Side-chain swaps in a minibinder against 2-hydroxychromene-2-carboxylate isomerase

The starting design is a helical, 70-residue minibinder that lays its first helix against 2-hydroxychromene-2-carboxylate isomerase from Pseudomonadota. All structures and binding effects described here are computed, not measured.

Target sequence: METVKFYFDPISPFAWLATKQIGRIEAAGVRVEMQPILFAAMLNAHGQKGPAEIPAKKELTFRDVMRQAKALGLRFAGPPGHPFNPLTALRMAGAIGDSGERKHFVTALFAAIWEDGLNPHDAAAIASVADRCGLNGAALLDAAGTPAVKQALADNTEQAIAAGIFGVPSFVYQGELFWGADRIDSLLRRIAGERIDDAQLAAFLAQPPLAQRR

Starting design: SEEEEEERFADTLDLIEEAIINFVGDAEKQLKFIREKGKEFTNEEKIDVKEKSMPRDIIAKKIIEELKKS

Here is the predicted structure of the unmutated complex.
Amino acid sequence: METVKFYFDPISPFAWLATKQIGRIEAAGVRVEMQPILFAAMLNAHGQKGPAEIPAKKELTFRDVMRQAKALGLRFAGPPGHPFNPLTALRMAGAIGDSGERKHFVTALFAAIWEDGLNPHDAAAIASVADRCGLNGAALLDAAGTPAVKQALADNTEQAIAAGIFGVPSFVYQGELFWGADRIDSLLRRIAGERIDDAQLAAFLAQPPLAQRR
Amino acid sequence: SEEEEEERFADTLDLIEEAIINFVGDAEKQLKFIREKGKEFTNEEKIDVKEKSMPRDIIAKKIIEELKKS
Repeated sequence: METVKFYFDPISPFAWLATKQIGRIEAAGVRVEMQPILFAAMLNAHGQKGPAEIPAKKELTFRDVMRQAKALGLRFAGPPGHPFNPLTALRMAGAIGDSGERKHFVTALFAAIWEDGLNPHDAAAIASVADRCGLNGAALLDAAGTPAVKQALADNTEQAIAAGIFGVPSFVYQGELFWGADRIDSLLRRIAGERIDDAQLAAFLAQPPLAQRR
Repeated sequence: SEEEEEERFADTLDLIEEAIINFVGDAEKQLKFIREKGKEFTNEEKIDVKEKSMPRDIIAKKIIEELKKS
């Protein structure tokens, strides 16, 4: 069974919305594998600020998130502050070896933060989410503090950047990147066998730009 | 010891990632944060970032290079 890698960070409300589509993706005959990465490091690698750093962009983003949540019948509470430090959550997710258990925890955690207002700086609250998923939250929290788990998140993030991933949510299927919850329909068409003309794309991209950019 | 070196590396990684999280896209503020946070450690707790291959992102490397000048 082929896999789709789902790169995420709990900081992203669009990654939250994308977790609601995992069932649709898997129904297409693939397995979704959750890949925790630190979004702040991706932005930093590209010299970019996140949407939360520009006030008008932050307002647009959360207005759109609330609209999409309403269309899906989802409650939106949001975290008690945005942006937040996601390291504890990301490291706990990375410490879960079983793909199905990780997916369950990550999906439950996104819901706790974005639908119920869980404070992602409250490590005990995150551990309780893991407990409700049938995991050992205290052990995962302890593992998240170890050098090996901290390094694994940093390595996963660096590998994702090197592979051309620049934002979250991102989906990779057979080496092809689909960025954003709004491209899940394109991902599904690709899984169903839709192809683009790769030679035509390569020829287009090889053309020198007509305008000189700095 | 190897255990002490691993903890020092992990502490260095925490410091760098925290700086990035708080000051995305601003290497000058990230470096200032790292220098100030490092001064809060006792001499026994200071993080030596100069000796480790740190995360491969460009700004983390720049931060490590700046710390080597101190």

Along binder helix 1, E6 and A10 rest on target P147, F9 on target Q151, and L13 on target K150 and A154. Binder D14 and E17 form salt bridges with target R91, and D14 also pairs with target K150. Binder E17, I20, I21 and V24 cover a largely nonpolar patch that includes target L38, A40, L43 and L87. Target N44 hydrogen-bonds to binder G25 and Q30, and target E158 to the backbone of binder R56 and D57.

Each candidate carries swaps in the binder and is compared with the template, the best design up to that point.

1. G25S is predicted to be a large regression from the template. The loop glycine's backbone hydrogen-bonds to target N44, whereas the serine candidate cannot be placed reliably on the target. The loop may need a conformation that only glycine adopts easily.

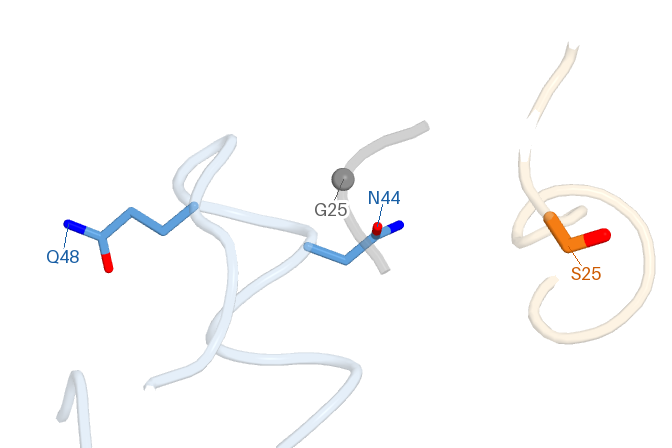
G25S laid onto the template's pose, with the old residue gray, the new one orange and target N44 and Q48 blue. Dashes in these pictures mark polar contacts in a single prediction; a bond that most other predictions lack is treated as absent in the text.

2. With I21K, the binder is predicted to bind far more loosely. The helix 1 isoleucine nestles against target L38, N85 and L87, and lysine yields no dependable binding arrangement. Burying a charge beside two leucines is probably costly.

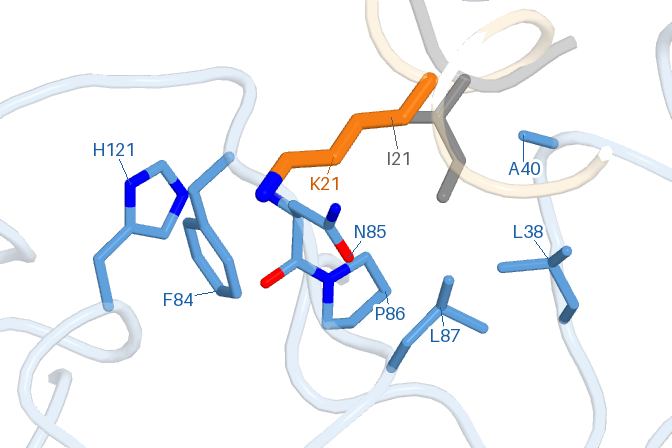
I21K laid onto the template's pose, near target L38, N85 and L87.

3. Predicted affinity after D14Y and V24W is sharply reduced. No trustworthy pose emerges. Tyrosine cannot reproduce the salt bridges to target R91 and K150, and tryptophan may be too bulky for valine's place against target A40 and L43. Either swap could be responsible.

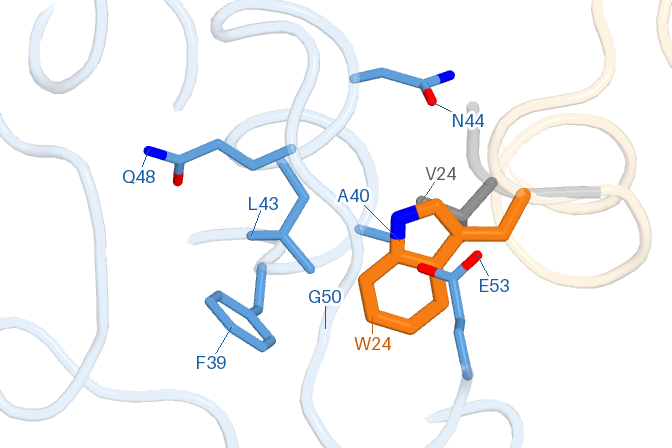
V24W near target A40, L43 and N44.

4. E7Q with V24T reads as a gain in predicted affinity. Binder position 7 only grazes target P147, before and after. In the loop, threonine keeps valine's contacts with target A40 and L43 and adds target N44, plausibly because a similar shape bearing a hydroxyl suits this polar edge. Neither swap is tested alone, and both enter the template.

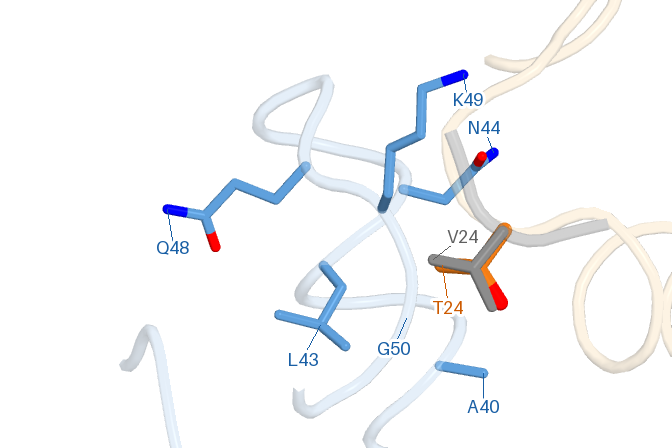
V24T near target A40, L43 and N44.

5. E17L is a predicted improvement on the template. Leucine gives up the salt bridge to target R91 but stays against target L38 and L87, which probably favor a nonpolar neighbor. Binder L13 also gains contact with target Q151, and binder I59 with target A41 and T157. The swap is carried forward.

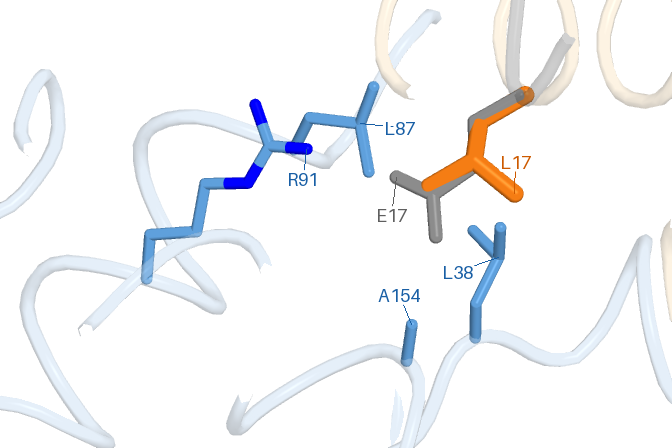
E17L among target L38, L87, R91 and A154.

6. With Q30M and I58L, modelled binding is much looser. Methionine in helix 2 loses glutamine's hydrogen bond to target N44, and position 58 in helix 4 loses its hold on target E158. The bond from binder G25 to target N44 also disappears, suggesting a disrupted polar network, though the two swaps' effects cannot be separated.

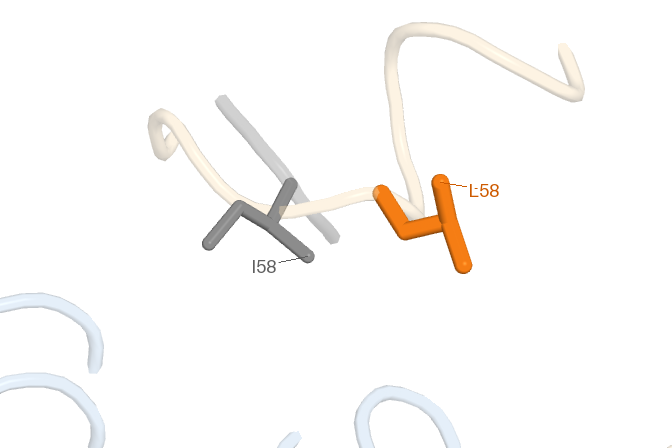
I58L with the template laid onto the new pose and no target residue close enough to draw.

7. Computed affinity after T24V and Q30I falls steeply. Valine touches the same target residues as threonine, but isoleucine cannot keep the side-chain hydrogen bond to target N44, and binder I59 leaves target A154 and T157. Together with candidate 6, this points to binder Q30 as important without isolating it.

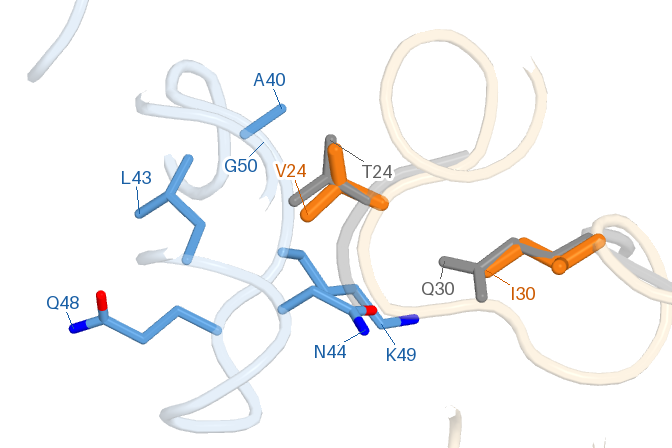
T24V and Q30I near target A40, L43 and N44.

8. T12V makes no real difference to predicted affinity. Neither side chain at this helix 1 position engages the target consistently, so the hydroxyl appears dispensable. The template keeps threonine.

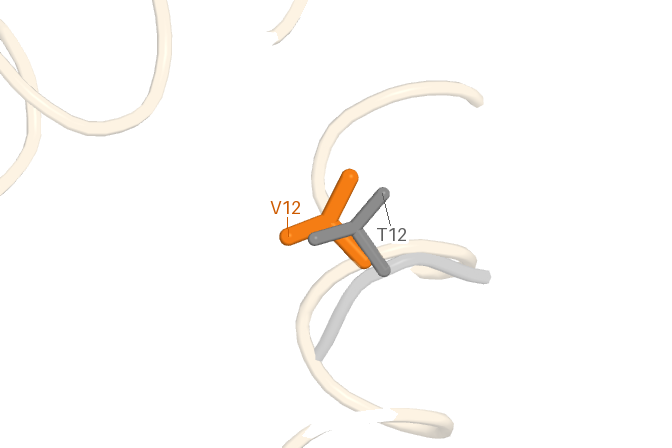
T12V, with no target residue near enough to show.

9. R35L is a computed step back from the template. This helix 2 position makes no lasting target contact in either form, yet binder I59 loses target A41 and E158. An indirect effect is possible, but the contacts give no clear cause.

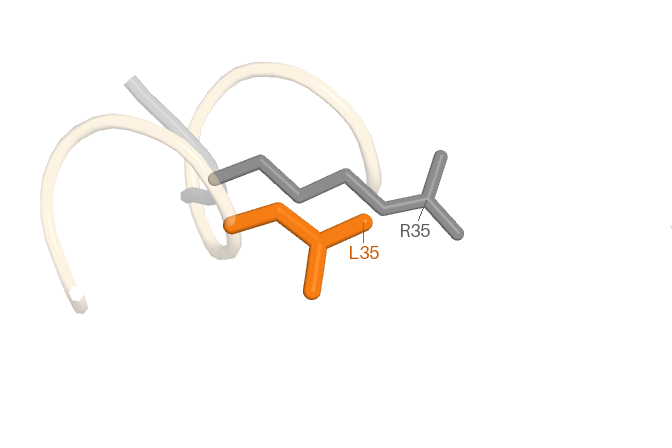
R35L, with no target residue within drawing range.

10. With E6A, the binder is expected to bind much like the template. Glutamate only brushes target P147, while alanine settles against the ring. This small nonpolar contact apparently adds little, and the swap is not retained.

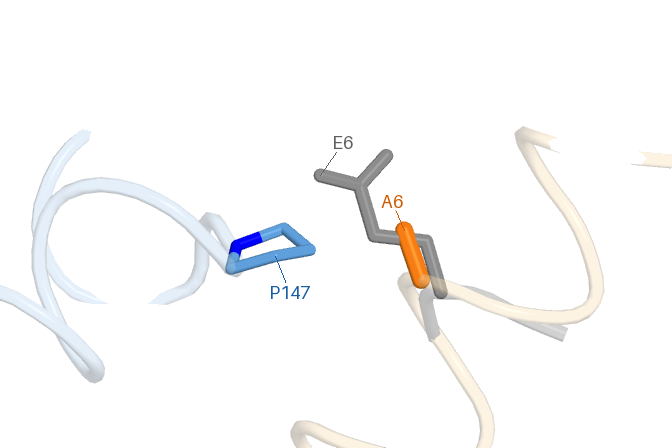
E6A beside target P147.

11. Predicted affinity after I20Q is greatly reduced. The helix 1 isoleucine lies against target A40 and N44, whereas glutamine meets A41 and N44. Binder T24, I58 and I59 also lose contacts. A branched, nonpolar side chain over target A40 may help seat the surrounding interface.

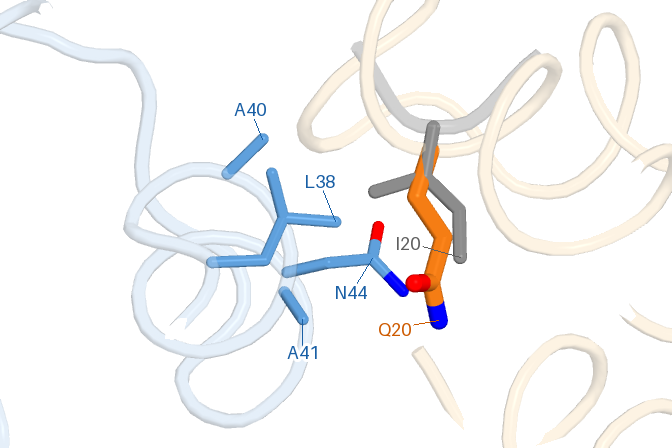
I20Q near target L38, A40, A41 and N44.

12. D57S with I58P amounts to no real change in modelled affinity. Serine removes a negative charge from the loop near target E158, while proline gives up isoleucine's backbone hydrogen bond and packing with that glutamate. Relieved repulsion may offset the lost contacts. Neither swap is kept.

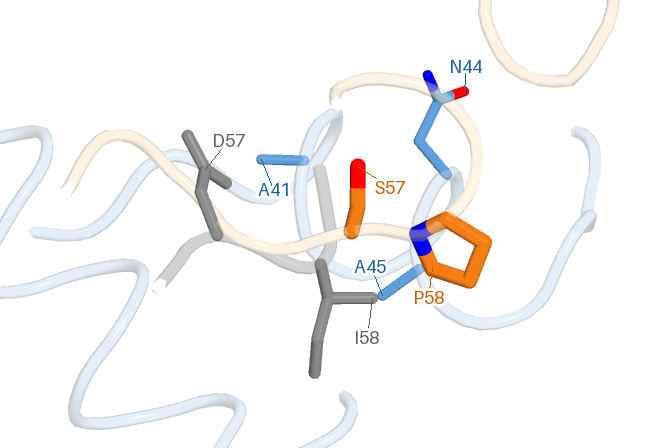
D57S and I58P near target A41, N44 and A45, with the template laid onto the new pose.

13. N43D with R56K is predicted to be about level with the template. Binder position 43, in helix 3, holds no target contact either way, and the loop arginine only skims target E158, so lysine probably has little to lose. The template stands.

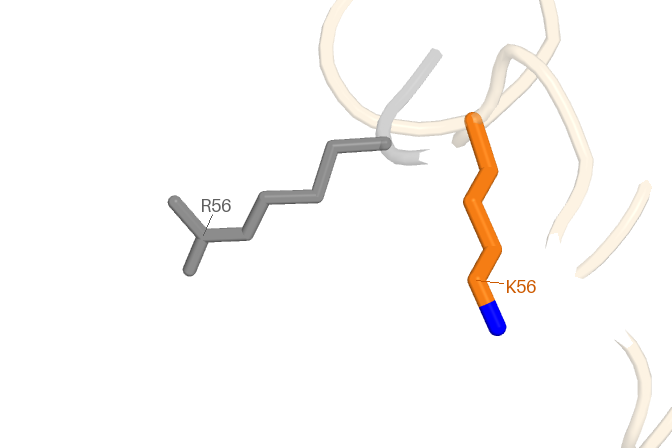
R56K with the template laid onto the new pose and no target residue in range.

14. With D11N, predicted binding is about as tight as before. Unlike aspartate, the helix 1 asparagine lightly touches target K150, and binder R56 gains a backbone hydrogen bond to target E158. These additions bring no evident benefit, and the swap is left out.

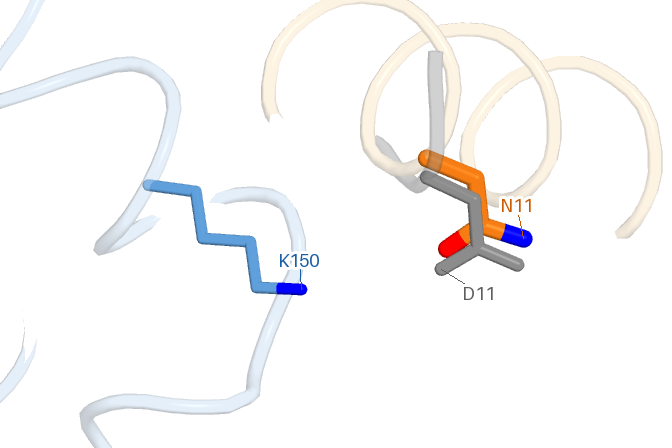
D11N beside target K150.

15. Expected affinity after T24K and P55W is much lower. Lysine keeps target A40 and L43 but trades N44 for K49, possibly bringing like charges together. Tryptophan reaches target E158 from a loop where proline only grazed target Q151, while binder I58 and I59 lose contacts along that target helix. Either swap could account for the decline.

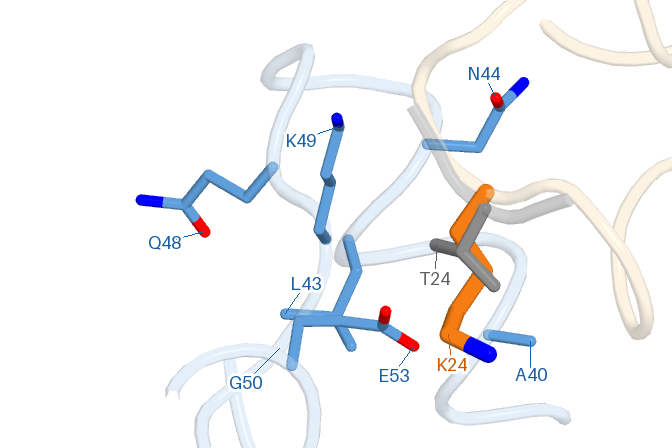
T24K near target A40, L43, N44 and K49.

16. I59F reads as no real difference in predicted affinity. Phenylalanine in helix 4 retains target A41, A154 and E158 and drops T157. The site appears to tolerate a larger nonpolar group without rewarding it, and isoleucine stays.

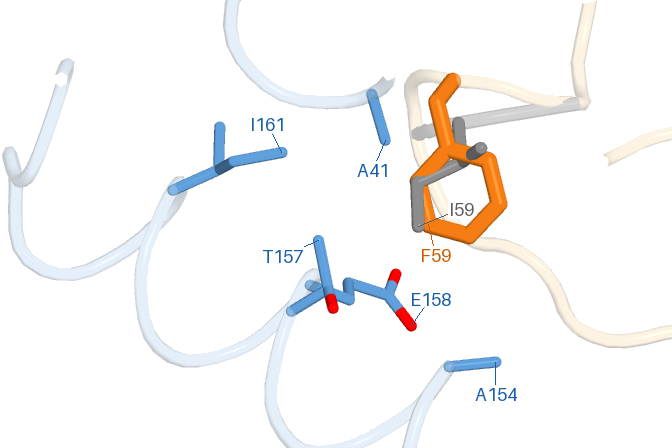
I59F among target A41, A154, T157 and E158.

17. L13V is a predicted regression from the template. Leucine reaches from helix 1 to target K150, Q151 and A154, whereas valine makes only glancing contact with the latter two. It is probably too short to fill the gap.

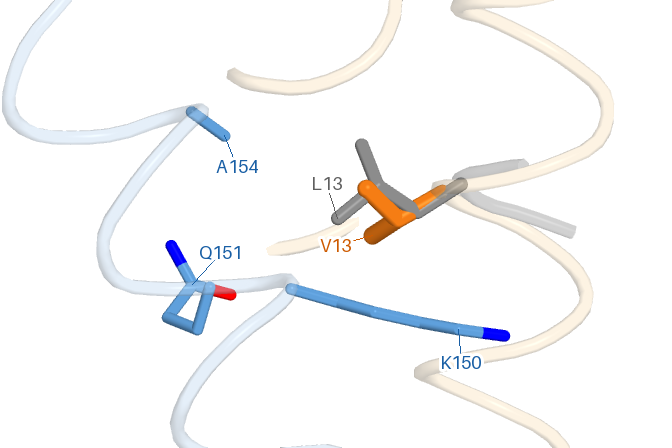
L13V opposite target K150, Q151 and A154.

18. With K50L, the binder is predicted to bind far more tightly. Neither residue at this helix 3 position holds a target contact, so the effect seems indirect. In the following loop, binder P55 now rests on target E158, and binder R56 forms a salt bridge with E158 and lies against target I161, although binder L13, I58 and I59 lose contacts. Leucine may reposition the loop by altering packing within the binder. The swap joins the template.

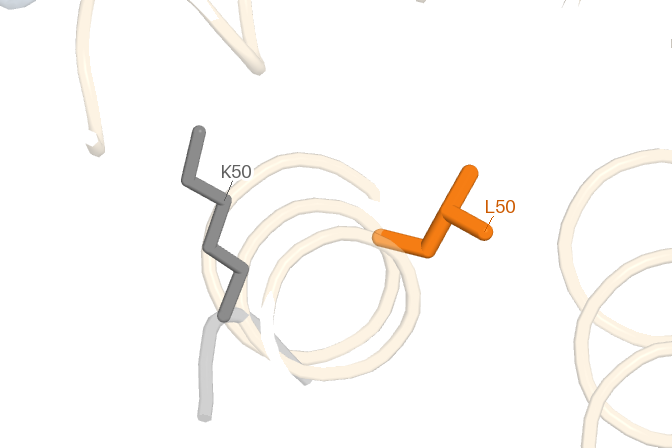
K50L with the template laid onto the new pose and no target residue close enough to show.

The best design overall is candidate 18, which carries E7Q, E17L, V24T and K50L. It is predicted to bind far better than the starting design, and its interface is modelled with confidence.

Final design: SEEEEEQRFADTLDLILEAIINFTGDAEKQLKFIREKGKEFTNEEKIDVLEKSMPRDIIAKKIIEELKKS

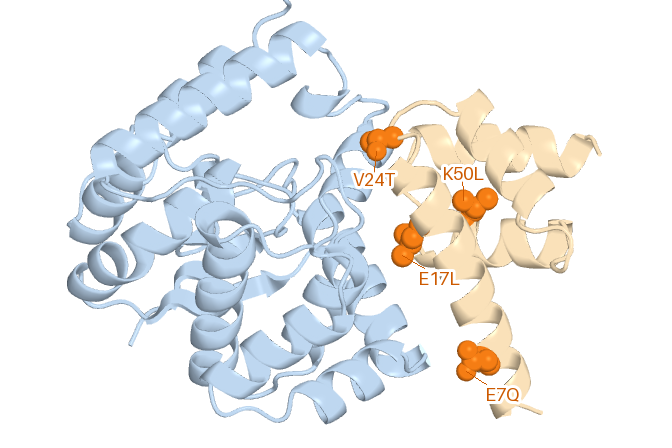
The final complex, with the target pale blue, the binder pale orange and the side chains that differ from the start as orange spheres.

The predictions favor a binder that covers target L38, A40 and L87 with aliphatic side chains, here L17, I20 and I21, and has leucine's reach at position 13 toward target A154. Beside this patch, the acidic binder D14 pairs with target R91 and K150, though its contribution is never isolated. Around target N44, the favored binder arrangement is a compact threonine at 24, glycine at 25 and a hydrogen-bonding glutamine at 30. Leucine at binder position 50 is favored away from the interface, perhaps because it helps present binder R56 to target E158 and I161. The predictions argue against a polar side chain at 20, a charge at 21, a shorter residue at 13, serine at 25 and leucine at 35. Less certainly, because the evidence comes from paired swaps, they also disfavor large residues at 24 and nonpolar ones at 30.